# Mutating a minibinder against TsaE

The target was the tRNA threonylcarbamoyladenosine biosynthesis protein TsaE from Bacteroidota: MEITIKSLDTIHEAAKEFIKGMGKGKVFAFYGKMGAGKTTFIKALCEVLGVEDVITSPTFSLINEYTDGQGNPIYHFDFYRIKKLEEVYDMGYEDYFYSGCLCLLEWPELIEGILPEDVVKITIEEQADGTRKLVCS

The starting design was a 69-residue minibinder: GLEELKAMIRRMTPEELEEFHREFKRENYLFMQRYYALKRAGTATGAQRRRAERLKAYMRAIMDQLQAQ

The two are predicted to dock like this:
């Protein structure tokens, strides 16, 4: 799956396209440089799914929980500040990754070894023309 | 057990350990998915809970060894 985000004006259409392509995937690991648009895209995705909560990256709290328009939880993680895997163990990450609920992970690099087998890895890259390309691997 | 696992993985080369880690995740993925569904339903058996706790401890030992290498 490959999705082009042409501008902020079209980001919700890109999020709708992503939802159509999600299949049975539940745990999504987002890769990309700082400023590539990971949080901005996750916000748009949650908005399309009917989240009314304030959507921000949980850089200090590790996790934010939202409720979608159907009443289902969405778990939004940010591992940027993690120093040790023990922090992730202590939060009980298994309860989230094996929950069957949507999990959206920013900065998953330090925790790659504990990602579930069915994780979907997403890369967001800024292109030379200023658009962003989202690639599922 | 856990101490036997630790002794075994300590003797592995980095390449062997990475393959063991991949196999471990692949072999136990469906059990863990099933276990957490049963846990949410309140129907997990004691034996299932003990196996899940053992697999969690094994994963942590594997990750500790990977970080040490």

The target site combined hydrophobic side chains (Leu85, Tyr89, Tyr98, Ile114), acidic ones (Glu94, Asp95, Glu117, Asp118) and accessible backbone around Gly113. The binder faced it with helices 2 and 3. Below, residues numbered 85 or higher belong to the target, and the rest to the binder. All structures and effects on binding were computed, not measured.

1. The first trial combined H21Q and M32F in helix 2. His21 had rested against the target's Gly113 and hydrogen-bonded to its backbone, while Met32 lay against Tyr98. Judged against the starting design, the variant's predicted hold was far looser. Both new side chains kept those contacts, and the scattered shifts elsewhere did not clearly explain the drop.

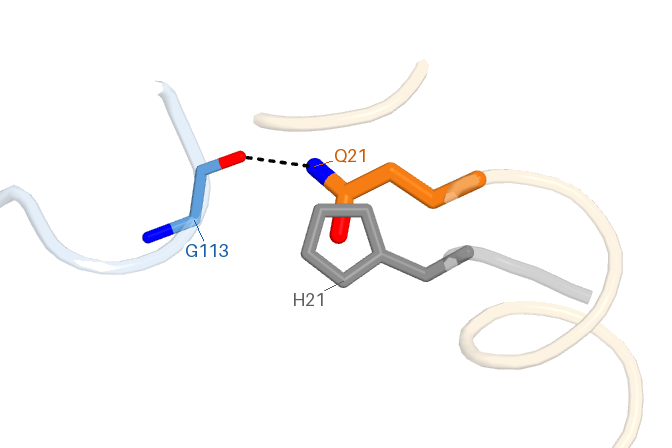
H21Q beside the target's Gly113, with the old side chain gray, the new one orange and the target blue. The close-ups each come from a single predicted structure, whose polar contacts are dashed; a bond that most other predictions lack is treated as absent in the text.

2. Y29N came with M59Y. Tyr29 had touched the target's Glu117 and hydrogen-bonded to Asp118, while Met59, in helix 3, grazed Tyr93, Gly113 and Ile114. When the pair was introduced, predicted binding was greatly weakened. The variant could not be placed reliably, leaving the cause open.

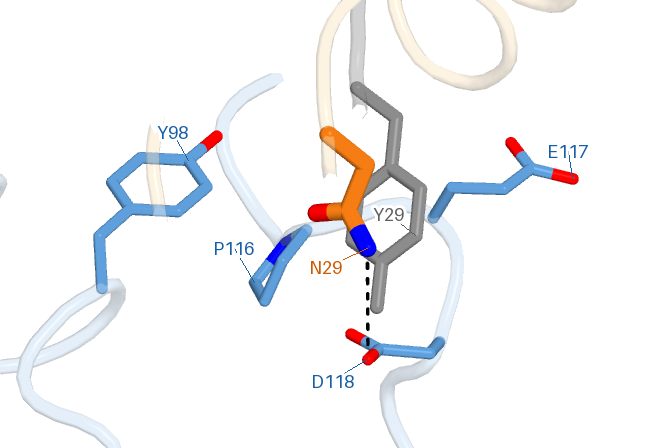
Y29N with the target's Tyr98, Pro116, Glu117 and Asp118.

3. M32Q alone replaced the methionine lying against the target's Tyr98. Relative to the starting design, it strengthened the modelled association, and the variant became the current lead. Gln32 still met Tyr98, perhaps suiting the ring's polar surroundings better. Elsewhere, Lys25 moved its backbone hydrogen bond from Leu115 to Glu112, Arg26 reached Glu117, and Lys39 lost its salt bridge to Asp95.

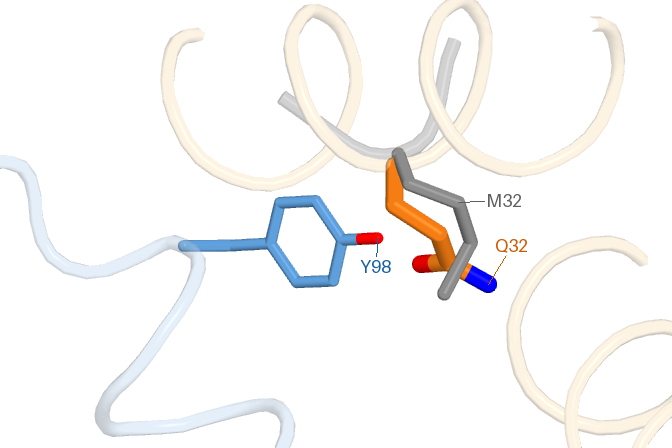
M32Q with the target's Tyr98.

4. R60V shortened a helix 3 residue that had leaned on the target's Tyr89. The prediction marked it as probably a much worse binder than the current lead. No dependable pose emerged, though valine has neither arginine's reach nor its charge.

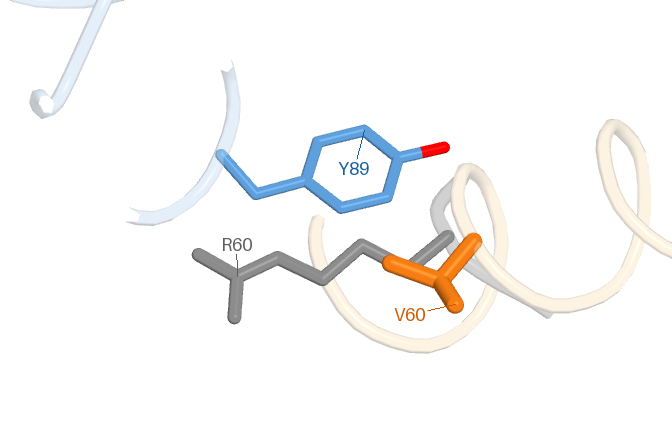
R60V with the target's Tyr89.

5. K25R was paired with D64Q. Lys25 had hydrogen-bonded to the target's Glu112 backbone and touched Gly113, whereas Asp64 had no lasting partner. With these mutations, the modelled complex seemed more loosely bound than the current lead. Arg25 bonded to the Leu115 backbone instead, and Gln64 to Glu86. Arginine's broader tip may have fitted less well, but neither mutation was tested alone.

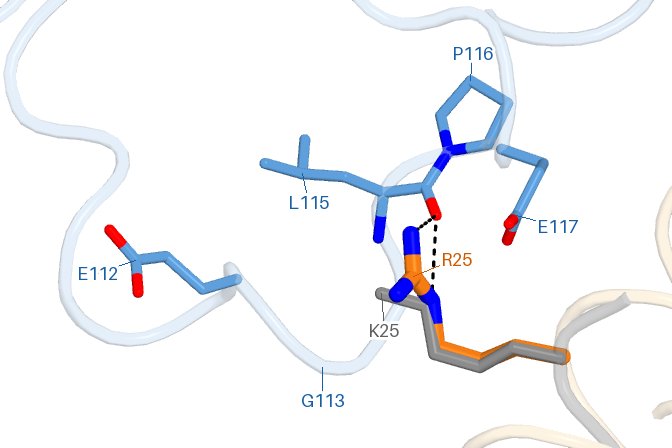
K25R with the target's Glu112, Gly113, Leu115, Pro116 and Glu117.

6. D64A and Q67L altered the end of helix 3, where Asp64 lacked a stable contact and Gln67 only brushed the target's Leu85. The computed expectation was that they strengthened binding, and both entered the current lead. Leu67 settled against Leu85, while Ala64 found no regular partner. Either the hydrophobic contact or the removal of an acid near an acidic surface could have helped.

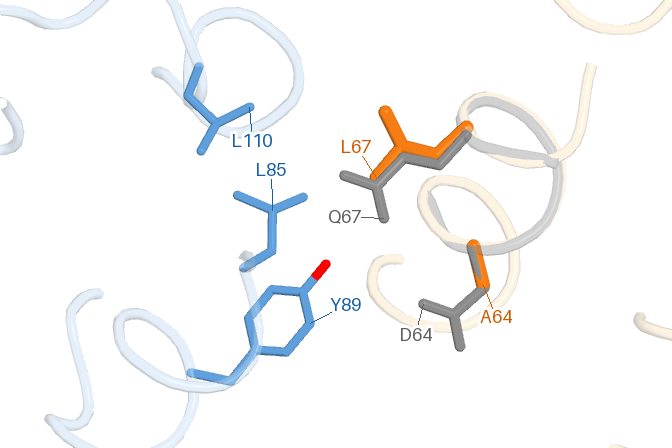
Q67L and D64A with the target's Leu85, Tyr89 and Leu110.

7. K25W and K39E replaced the lysine bonded to the target's Glu112 backbone and another that grazed Asp95. Judged against the current lead, the predicted hold was far looser. There was no trustworthy pose. Tryptophan may have crowded the target's backbone, or Glu39 may have repelled Asp95.

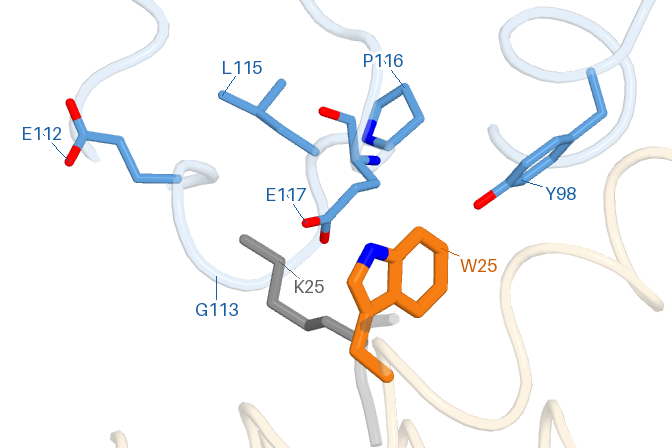
K25W laid onto the earlier design's pose, near the target's Glu112, Gly113 and Leu115.

8. K25F accompanied Y36W. Lys25 had engaged the target's Glu112 and Gly113, while Tyr36 nestled against Glu94, Asp95 and Tyr98, hydrogen-bonding to Asp95. When both were introduced into the current lead, computed binding fell sharply. The placement was uncertain, but the pair removed an amine and a hydroxyl that had each served in hydrogen bonding.

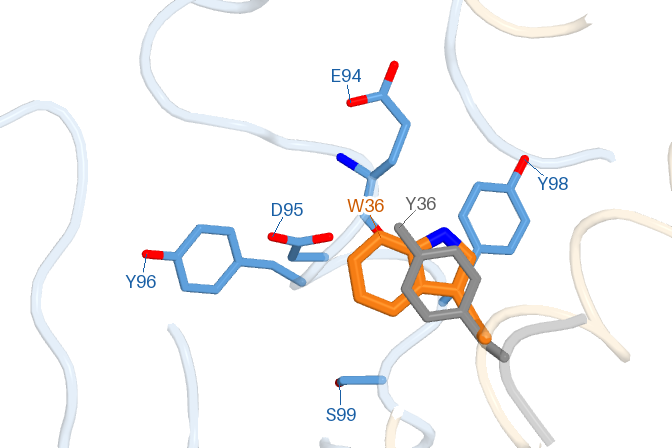
Y36W laid onto the earlier design's pose, near the target's Glu94, Asp95 and Tyr98.

9. K25E reversed the charge beside the target's Glu112, and M59Q made the residue resting on Ile114 polar. Relative to the current lead, they greatly weakened the predicted association. No clear binding mode appeared. Repulsion from nearby acids and loss of hydrophobic contact were both plausible causes.

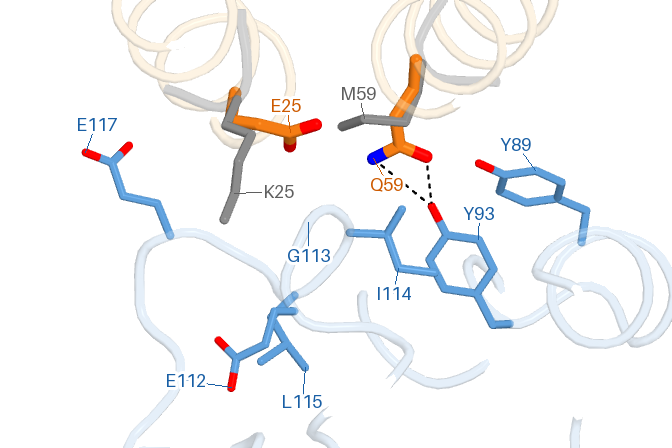
M59Q and K25E near the target's Tyr89, Glu112, Ile114 and Glu117.

10. R60F put an aromatic ring where arginine had met the target's Tyr89. By prediction, this was probably a much worse binder than the current lead. Phe60 touched Leu85 and Glu86 as well as Tyr89, so wider contact apparently could not replace a flexible, positive side chain among acids.

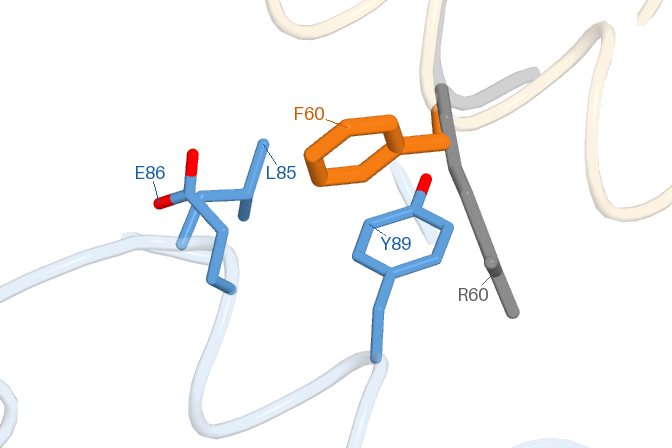
R60F with the target's Leu85, Glu86 and Tyr89.

11. R26K came with K56V. Arg26, in helix 2, had skimmed the target's Glu117, and Lys56, in helix 3, had lain against Glu94. With the pair, the modelled complex seemed far more loosely bound than the current lead. Its geometry was unresolved. Losing a positive charge beside Glu94 was a possible cause, although the mutations were not separated.

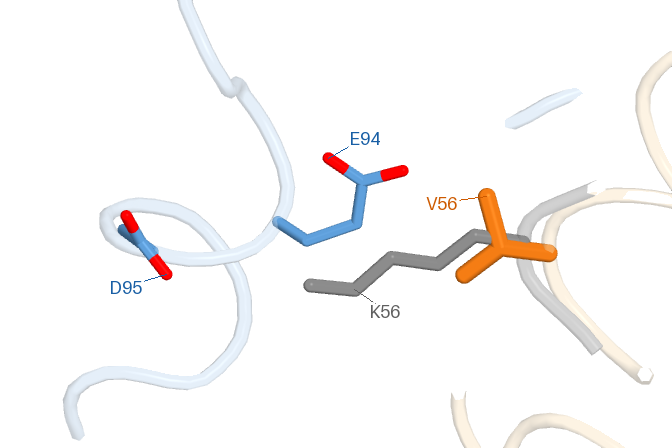
K56V with the target's Glu94 and Asp95.

12. N28L and K39V changed helix 2 residues in glancing contact with the target's Tyr98 and Asp95, respectively. The expected result was much weaker binding than the current lead's. Neither new side chain held a contact, and Tyr29, Gln33 and Met59 lost their packing against Pro116, Tyr98 and Ile114. These peripheral changes may therefore have shifted how the binder sat.

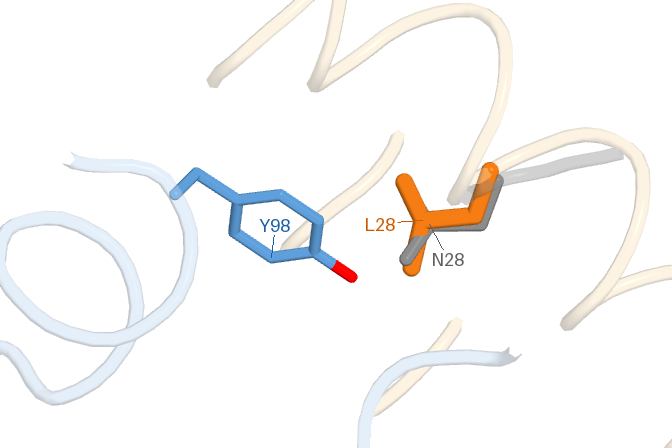
N28L with the target's Tyr98.

13. R60W placed a larger ring at the position facing the target's Tyr89. Judged against the current lead, its computed hold was far looser. Like phenylalanine, tryptophan met Leu85, Glu86 and Tyr89. Small and large uncharged replacements had now all fared badly, suggesting that arginine's charge or flexible reach mattered.

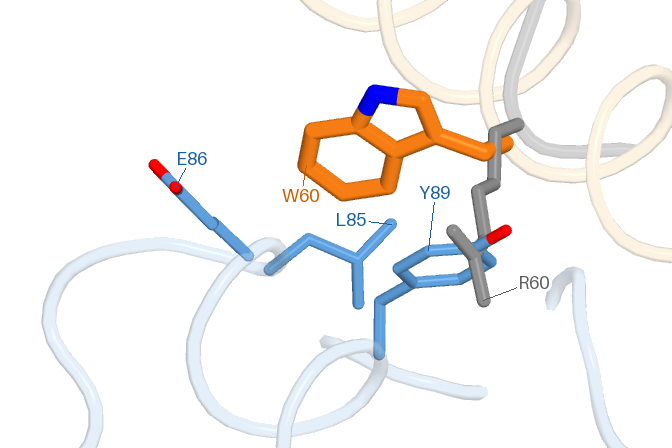
R60W with the target's Leu85, Glu86 and Tyr89.

14. M63T shortened the helix 3 methionine spanning the target's Leu85, Gly113 and Ile114. When it was introduced into the current lead, predicted binding was greatly weakened. Thr63 kept Leu85 and hydrogen-bonded to Tyr89 but no longer reached Gly113 or Ile114, and Met59 also left Ile114. New polar contacts, including a salt bridge from Arg60 to Glu86, apparently did not repay the lost hydrophobic cover.

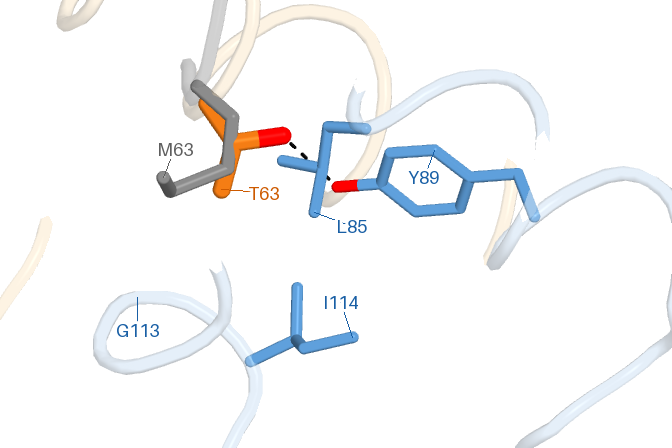
M63T with the target's Leu85, Tyr89, Gly113 and Ile114.

15. Y29T removed a ring that had lain along the target's Pro116, Glu117 and Asp118, hydrogen-bonding to the last. Relative to the current lead, it strengthened the modelled association and was carried forward. Thr29 stayed against Pro116 and Glu117 and bonded to the Glu117 backbone. Gln33 took over the bond to Asp118, and Arg60 formed a salt bridge with Glu94. Threonine may have fitted this loop more closely, though the small, polar asparagine had fared badly here alongside M59Y.

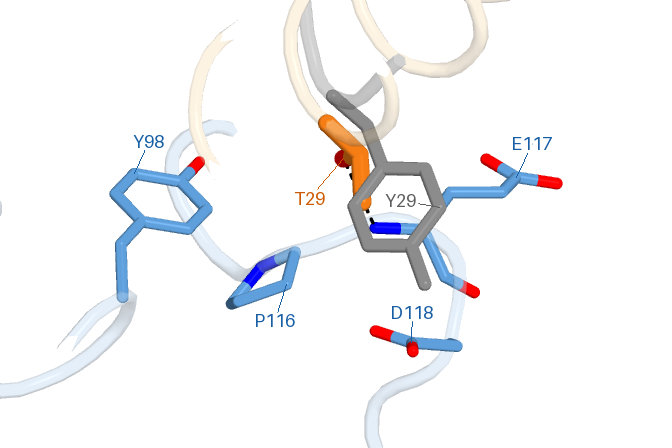
Y29T with the target's Tyr98, Pro116, Glu117 and Asp118.

16. Q33K changed the helix 2 glutamine that touched the target's Tyr98 and hydrogen-bonded to Asp118. With it, the modelled complex seemed about as tightly bound, and the current lead stood. Lys33 kept the Tyr98 contact and made a salt bridge with Asp118, whose benefit may have been offset by the cost of shedding water.

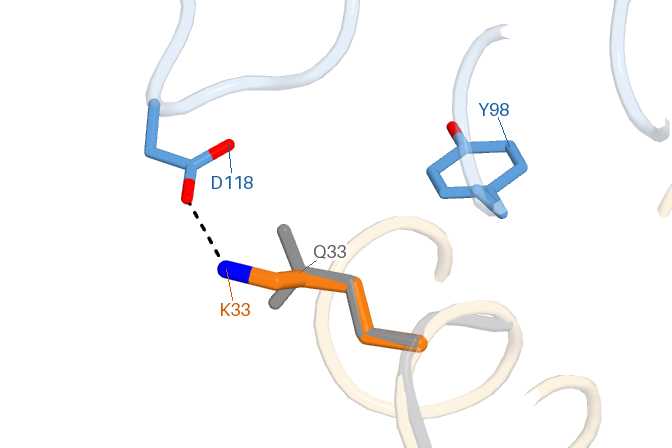
Q33K with the target's Tyr98 and Asp118.

17. L67V trimmed the leucine resting on the target's Leu85. The prediction was that binding stayed essentially unchanged, and the current lead kept leucine. Val67 had no persistent contact, which suggested that this packing was dispensable and might not explain the gain in trial 6.

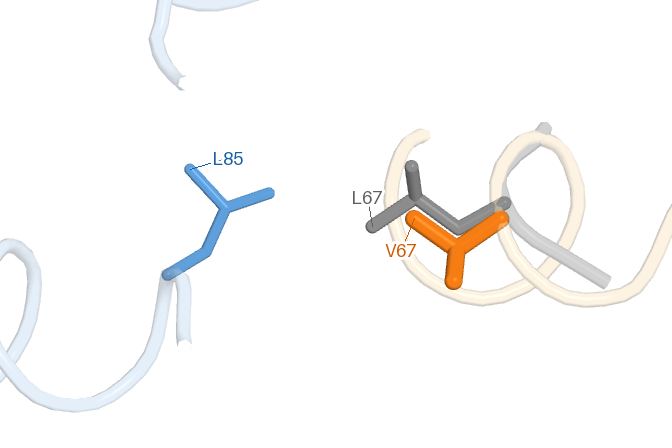
L67V with the target's Leu85.

The best design carried M32Q, D64A, Q67L and Y29T. Its interface was confidently modelled, and it was predicted to bind far better than the start: GLEELKAMIRRMTPEELEEFHREFKRENTLFQQRYYALKRAGTATGAQRRRAERLKAYMRAIMAQLLAQ

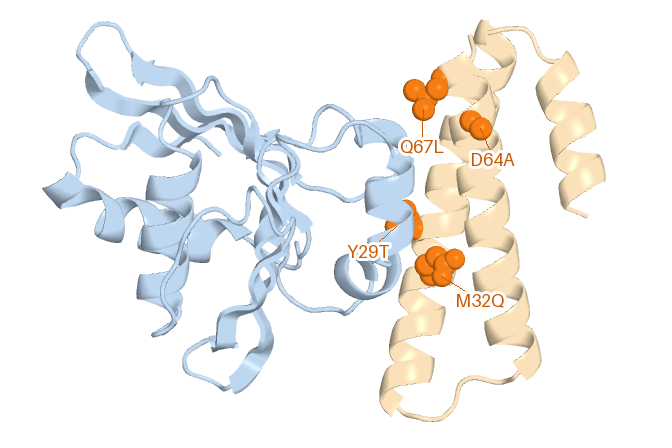
The final complex, with the target pale blue, the binder pale orange and side chains that differ from the start as orange spheres.

On binder helix 3, the predictions most clearly favored arginine at position 60, beside the target's Tyr89 and Glu94, and a long hydrophobic side chain at 63, across Leu85 and Ile114. On helix 2, they favored threonine at 29 against the Glu117 loop and glutamine at 32 against Tyr98. Lys25, Tyr36, Lys56 and Met59 also looked worth keeping, as did Ala64, although that evidence came only from paired mutations. Position 33 accepted glutamine or lysine, and 67 leucine or valine. The predictions argued against stripping positive charge from this interface, shortening Met63, or adding aromatic bulk merely to touch more of the target.